The target was the ethyl tert-butyl ether degradation protein EthD from Chloroflexota, or possibly one domain of it: MARVINVVATECQPEVEEKFNKWYNEVHIPLLLKFKGMKKVTRYKILNKTDEVATYICIYEFDNPSEFQSYTESKELADARAEMKESWKVGGWEIKWRAPYEEMKTWER

The starting design was a 63-residue minibinder: NKEIEKELDKIKERAKKIARKEVKKIYGKSGKKYMELESIDYYDTKINYIFSKLLKLVRKLSQ

In silico complex, binder last:
């Protein structure tokens, strides 16, 4: 079975950027990582910002489609979503896009 | 002005309720629960983001 990644691209206003990154790294991802099928999480910041490209992406890795499906139905995801809604009632950031991807092939040097 | 900010908050919350209703119409009958929840979150964050920009502008104009 092929590995799956879920990619979440986000943008935030400068005024909340420090708070958003701290929350994402210290609260949001740790809550999601309580789901044991989440194998790895990596956050990236864009090297050269352009207007329509998201400043941040977060890549969540799962061993296979079944683990990703279990994640989508998990208490851990539900709890993280509830915490997110409570913490960010005012807003200041957005999901620009998100999508799951199935691994096709890996090349290594 | 505080009164304008209160009105914007009311409109923001109403927009989120409308978006949730439309998402449920699209995905609620199909049994695609994850897609429903994902779309709700997506639109919630976009609506919040747009209104944060509007609030910033209103505060600037009130100076």
């Amino acid at each position: 079975m092929a590995r799956v990644i879920n990619v979440v691209a986000t943008e935030c206003q400068p005024e909340v950027e420090e708070k958003f990154n701290k929350w994402y790294n210290e609260v949001h991802i740790p809550l999601l990582l309580k789901f044991k099928g989440m194998k790895k999480v990596t956050r990236y910041k864009i090297l050269n910002k352009t207007d329509e490209v998201a400043t941040y992406i977060c890549i969540y890795e799962f061993d296979n489609p079944s683990e990703f499906q279990s994640y989508t139905e998990s208490k851990e995801l539900a709890d993280a979503r509830a915490e997110m809604k409570e913490s960010w009632k005012v807003g200041g950031w957005e999901i620009k896009w998100r999508a799951p991807y199935e691994e096709m092939k890996t090349w290594e040097r | 002005n505080k009164e304008i900010e209160k009105e914007l908050d009311k409109i923001k919350e109403r927009a989120k309720k409308i978006a949730r209703k439309e998402v449920k119409k699209i995905y609620g009958k199909s049994g695609k629960k994850y897609m429903e929840l994902e779309s709700i979150d997506y639109y919630d964050t976009k609506i919040n983001y747009i209104f944060s920009k509007l609030l910033k502008l209103v505060r600037k104009l009130s100076q």

The site comprised a target strand running from W93 to P100, the W88–G92 loop before it, a neighbouring stretch from N6 to V16, and helical residues including F68, T72, R81, M84 and K85. The binder met this surface mainly through its second helix, where all the substitutions lay unless stated otherwise. None of these binders was made or assayed, so every structure and outcome is a prediction.

## Design 1: K46L

K46L was predicted to be strongly deleterious relative to the starting design. The lysine had formed a salt bridge with target E94, and the residue had hydrogen-bonded to the backbone of target I95. Leucine cannot pair with a carboxylate, which may explain why no reliable pose emerged.

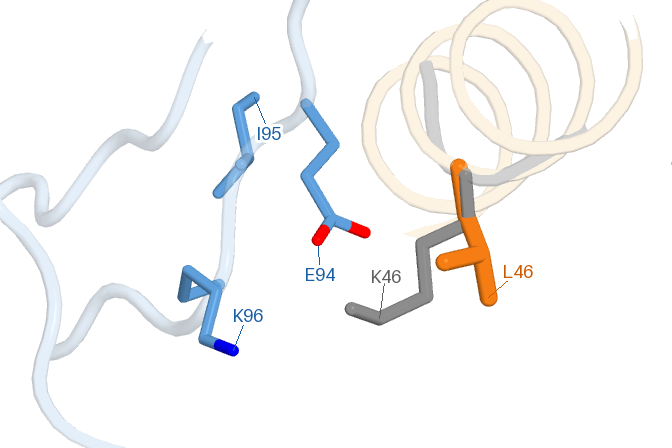
K46L laid onto the earlier pose beside target E94, I95 and K96, with the old side chain gray, the new one orange and target residues blue. In every panel, a dashed line is a polar contact in that particular model; the discussion ignores those that don't recur across predictions.

## Design 2: D41M

D41M was predicted to be neutral and was not kept. Methionine gave up the aspartate's salt bridge and packing with target R81 to lie against target M84 and I95, while binder E38 paired with R81. These gains plausibly offset the loss.

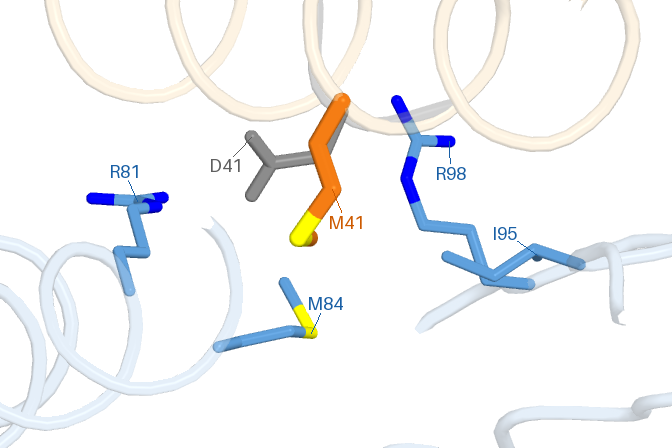
D41M with target R81, M84, I95 and R98.

## Design 3: K53L

The K53L variant was predicted to bind more tightly and became the running best. Lysine had only grazed target Q13, whereas leucine packed against it. Binder Y49 also gained a backbone hydrogen bond with Q13, though it left target E11. A closer fit around the glutamine was the likely benefit.

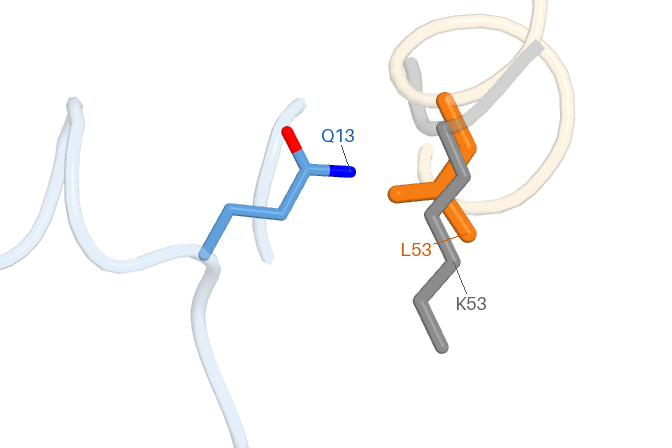
K53L with target Q13.

## Design 4: D41Y

D41Y was predicted to weaken binding. Tyrosine rested on target R81 and M84 without the aspartate's salt bridge. Binder E38 again paired with R81, and binder Y49 regained target E11, but the rigid ring apparently compensated less well than flexible methionine had.

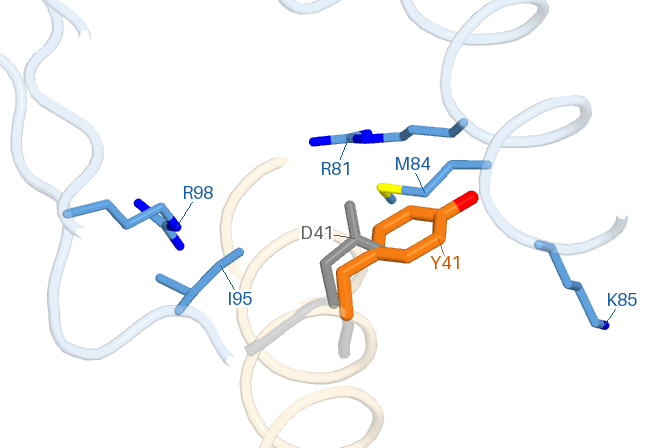
D41Y with target R81, M84, K85, I95 and R98.

## Design 5: N48V

N48V was predicted to be highly deleterious. Asparagine had lain against target G91, and the valine variant could not be placed with confidence. That modest contact hardly explains so large an effect, although β-branched valine is generally less suited to helices.

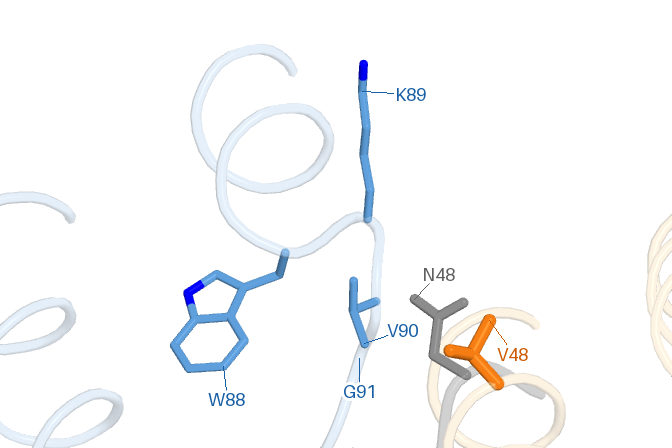
N48V with target W88, K89, V90 and G91.

## Design 6: N48K

Lysine at the same position, N48K, was predicted to be neutral and was set aside. It retained target G91, reached V90 and hydrogen-bonded to the W88 backbone. Elsewhere, binder K12 lost its bond to target K89, binder D41 shifted its packing from target R81 to M84, and binder Y34 reached target L77. Gains and losses seemed to cancel.

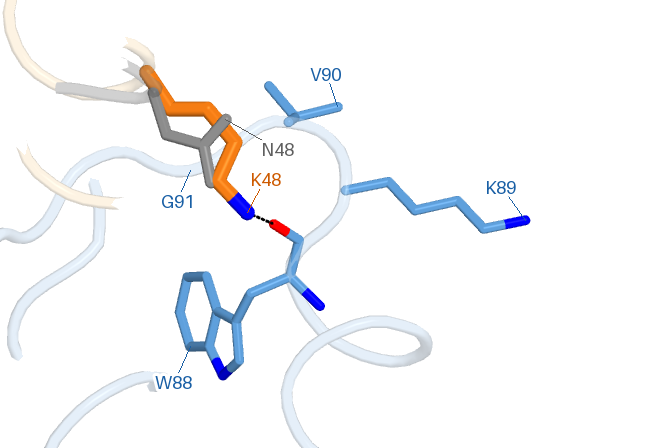
N48K with target W88, K89, V90 and G91.

## Design 7: D44E

D44E left predicted binding essentially unchanged and was not adopted. The longer side chain turned a marginal contact with target K85 into a salt bridge, perhaps one too exposed to water to contribute much.

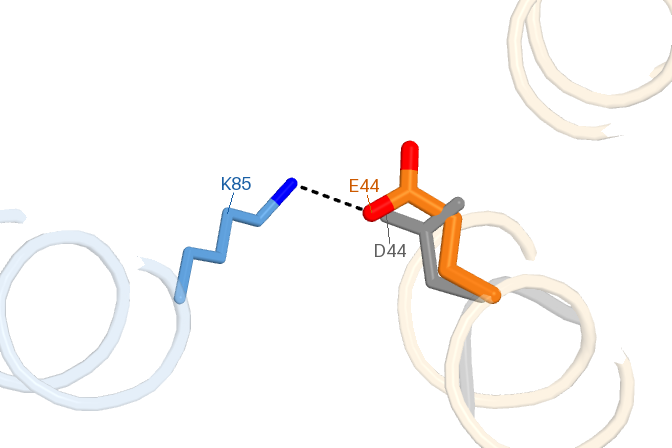
D44E with target K85.

## Design 8: Y34W

Y34W was predicted to be neutral, so tyrosine stayed. Both rings packed against target F68 and T72, and the larger indole found no additional partner.

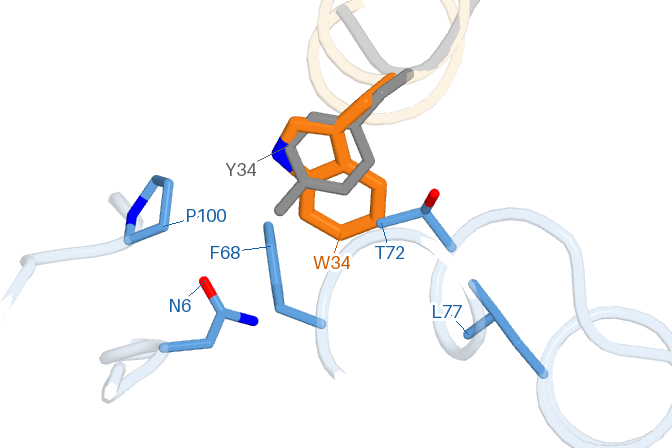
Y34W with target N6, F68, T72, L77 and P100.

## Design 9: Y49H

With Y49H, the binder was predicted to bind more weakly. Tyrosine had spanned target C12, Q13, G92, W93 and E94, bridging two segments of the chain. Histidine yielded no dependable pose, suggesting that its smaller, more polar ring could not fill that role.

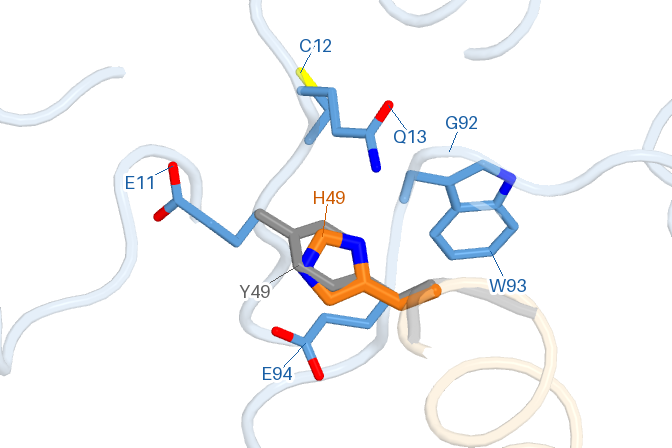
Y49H with target E11, C12, Q13, G92, W93 and E94.

## Design 10: S52Y

S52Y was predicted to be beneficial and joined K53L in the running best. Serine had hydrogen-bonded to the backbone of target V90 and G92. Tyrosine instead covered target Q13, E15, V16 and V90–G92, and hydrogen-bonded to E15. Binder K56 gained a hydrogen bond to Q13, binder Y49 exchanged its backbone bond with Q13 for another hydrogen bond to it, and binder N48 left G91. The glycines, lacking side chains, probably let the ring settle close to the loop.

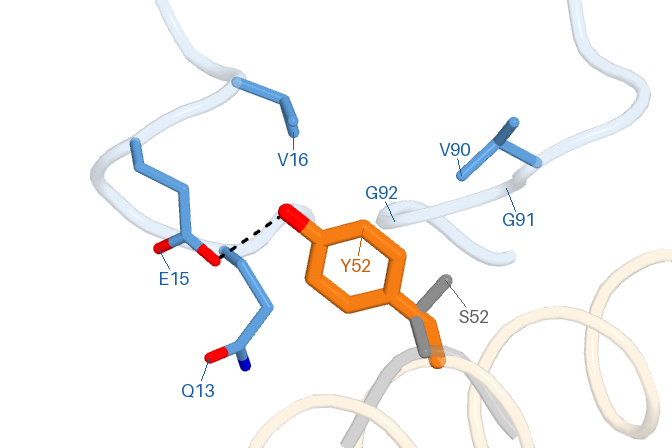
S52Y with target Q13, E15, V16 and V90–G92.

## Design 11: Y52H

Replacing the new tyrosine, Y52H, was predicted to be deleterious. Histidine preserved most of the packing and hydrogen-bonded to target Q13, but lost target V16 and the bond to E15. Tyrosine's longer reach therefore appeared to matter.

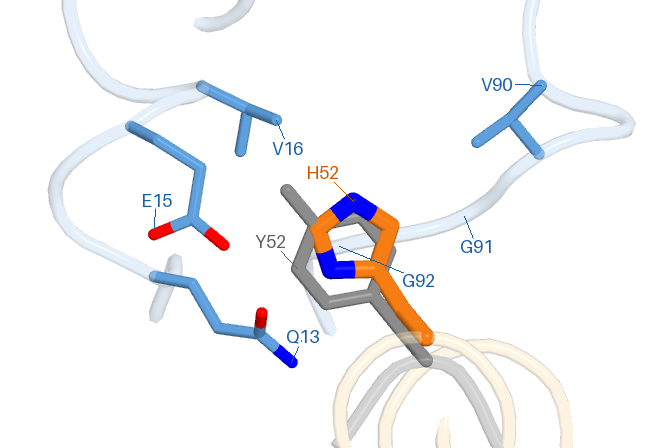
Y52H with target Q13, E15, V16 and V90–G92.

## Design 12: E38L

E38L was predicted to be neutral and was not carried forward. Leucine still packed against target R98 but could not reproduce the glutamate's salt bridge, implying that the charge was replaceable.

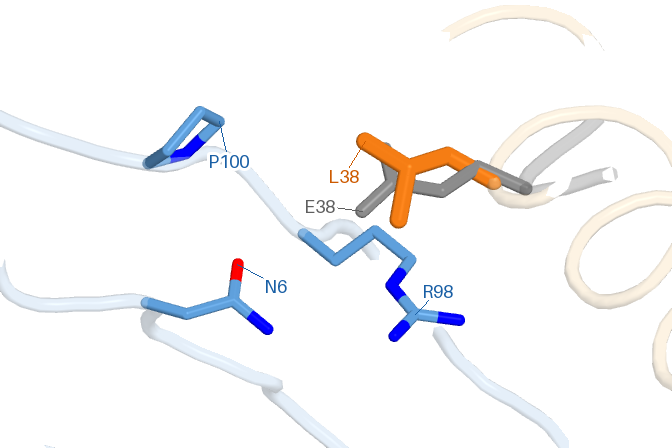
E38L with target N6, R98 and P100.

## Design 13: E38D

Weaker binding was predicted for E38D. Aspartate kept both the packing and the salt bridge with target R98 and added a backbone hydrogen bond, so the contacts did not explain the decline. The shorter side chain may have offered too little nonpolar surface.

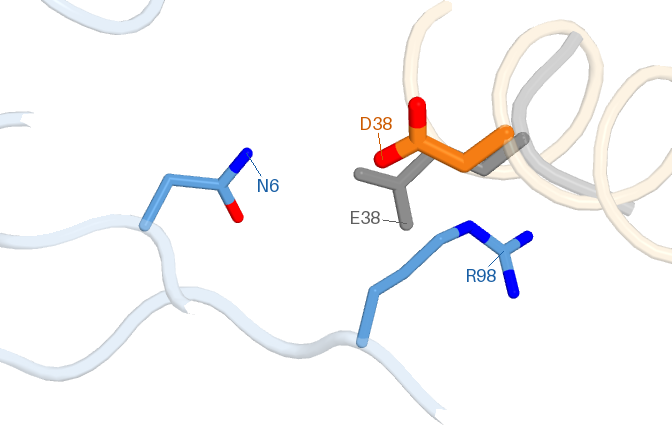
E38D with target N6 and R98.

## Design 14: K12I

K12I, in the binder's first helix, was predicted to be deleterious. Lysine had hydrogen-bonded to the backbone of target K89, whereas isoleucine, short and without a side-chain donor, made no lasting contact. Binder K56 also lost its bond to target Q13. New contacts from binder N48 to target W88 and binder F51 to target V90 apparently fell short of compensating.

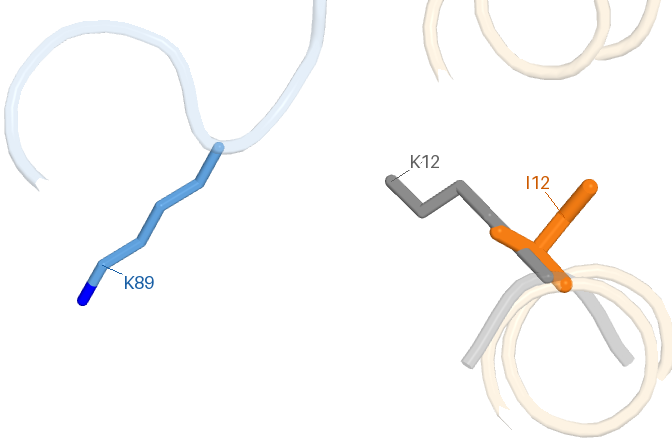
K12I with target K89.

## Design 15: K46Y

The K46Y variant was predicted to bind far more weakly. As with leucine, no credible pose replaced the one in which K46 engaged target E94 and the I95 backbone. Two very different uncharged replacements thus pointed to a need for the positive charge.

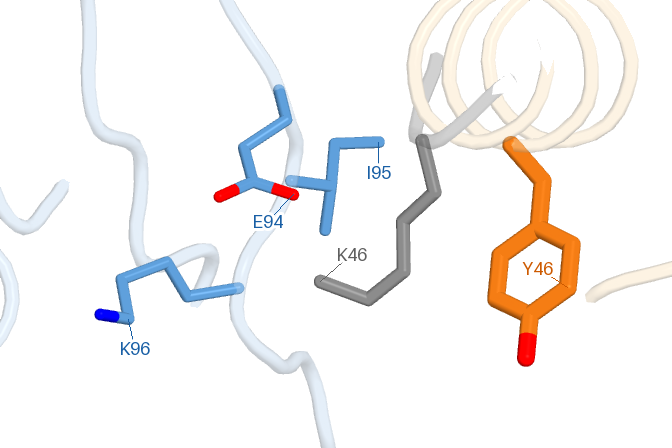
K46Y laid onto the earlier pose beside target E94, I95 and K96.

## Design 16: D41W

D41W was predicted to be deleterious. Tryptophan packed against target R81 and M84, but the salt bridge disappeared and binder L37 lost contact with R81. Together with D41Y, this suggested a poor fit for bulky rings here.

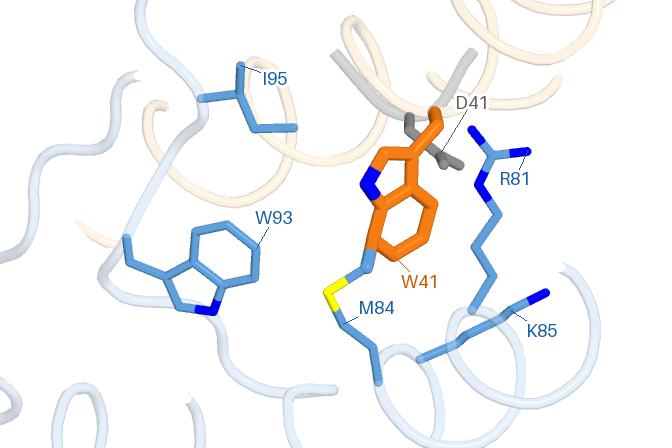
D41W with target R81, M84, K85, W93 and I95.

## Design 17: E38F

E38F was predicted to be strongly beneficial and entered the running best. Phenylalanine surrendered the salt bridge but stayed against target R98 and extended to target N6 and F68, which glutamate, leucine and aspartate had not engaged. The ring probably filled a space between the arginine and the target's own phenylalanine, where cation–π and aromatic interactions are possible.

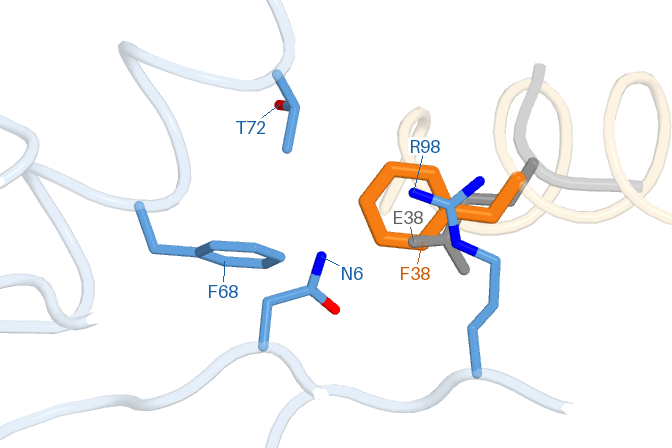
E38F with target N6, F68, T72 and R98.

## Design 18: T45A

T45A was predicted to weaken binding and was discarded. Threonine had packed along target W93, E94 and I95 and hydrogen-bonded to the I95 backbone. Alanine kept only the W93 and I95 packing, and binder K46 lost its own bond to I95. Binder R20 no longer lay near the like charge of target K85, but this relief seemingly did not repay the lost hold on the strand.

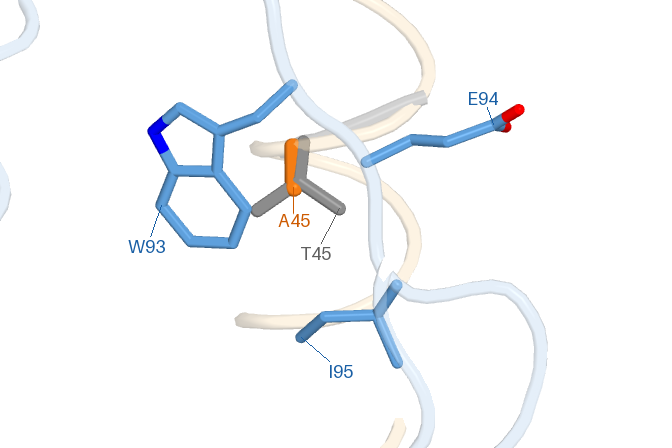
T45A with target W93, E94 and I95.

## What the predictions favor

The best design overall carried E38F+S52Y+K53L, had a confidently modelled interface and was predicted to bind far more tightly than the starting design: NKEIEKELDKIKERAKKIARKEVKKIYGKSGKKYMELFSIDYYDTKINYIFYLLLKLVRKLSQ

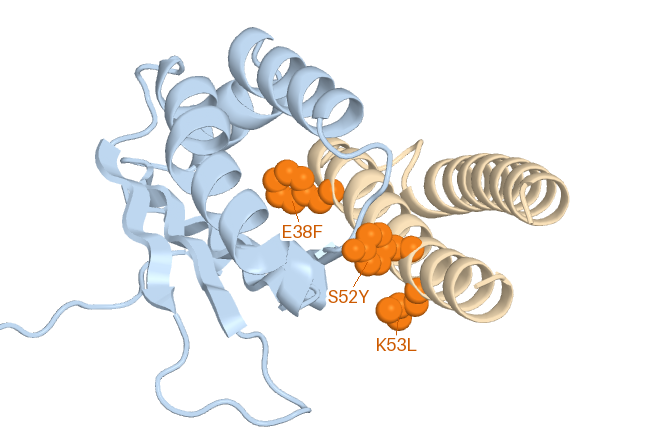
The final complex, with the target pale blue, the binder pale orange and side chains that differ from the start as orange spheres.

The predictions favor a helix held to the target's W93–I95 strand by polar contacts, with broad packing on either side. At the centre, binder position 45 suits threonine, bonded to the I95 backbone, and position 46 lysine, paired with E94. Toward one end, phenylalanine at 38 fits among target N6, F68 and R98, beside tyrosine or tryptophan at 34. Toward the other, tyrosines at 49 and 52 cover the surface between target Q13 and the glycine loop, and leucine at 53 rests on Q13. Lysine is preferred over isoleucine at 12, where it reaches the target K89 backbone, while 41 accepts aspartate or methionine.

They disfavor uncharged replacements at 46, valine at 48, large rings at 41, histidine at 49 or 52, alanine at 45 and aspartate at 38. An extra salt bridge at 44 offered no computed advantage. Each predicted gain came instead from a side chain that packed against target surface its predecessor had left largely uncovered.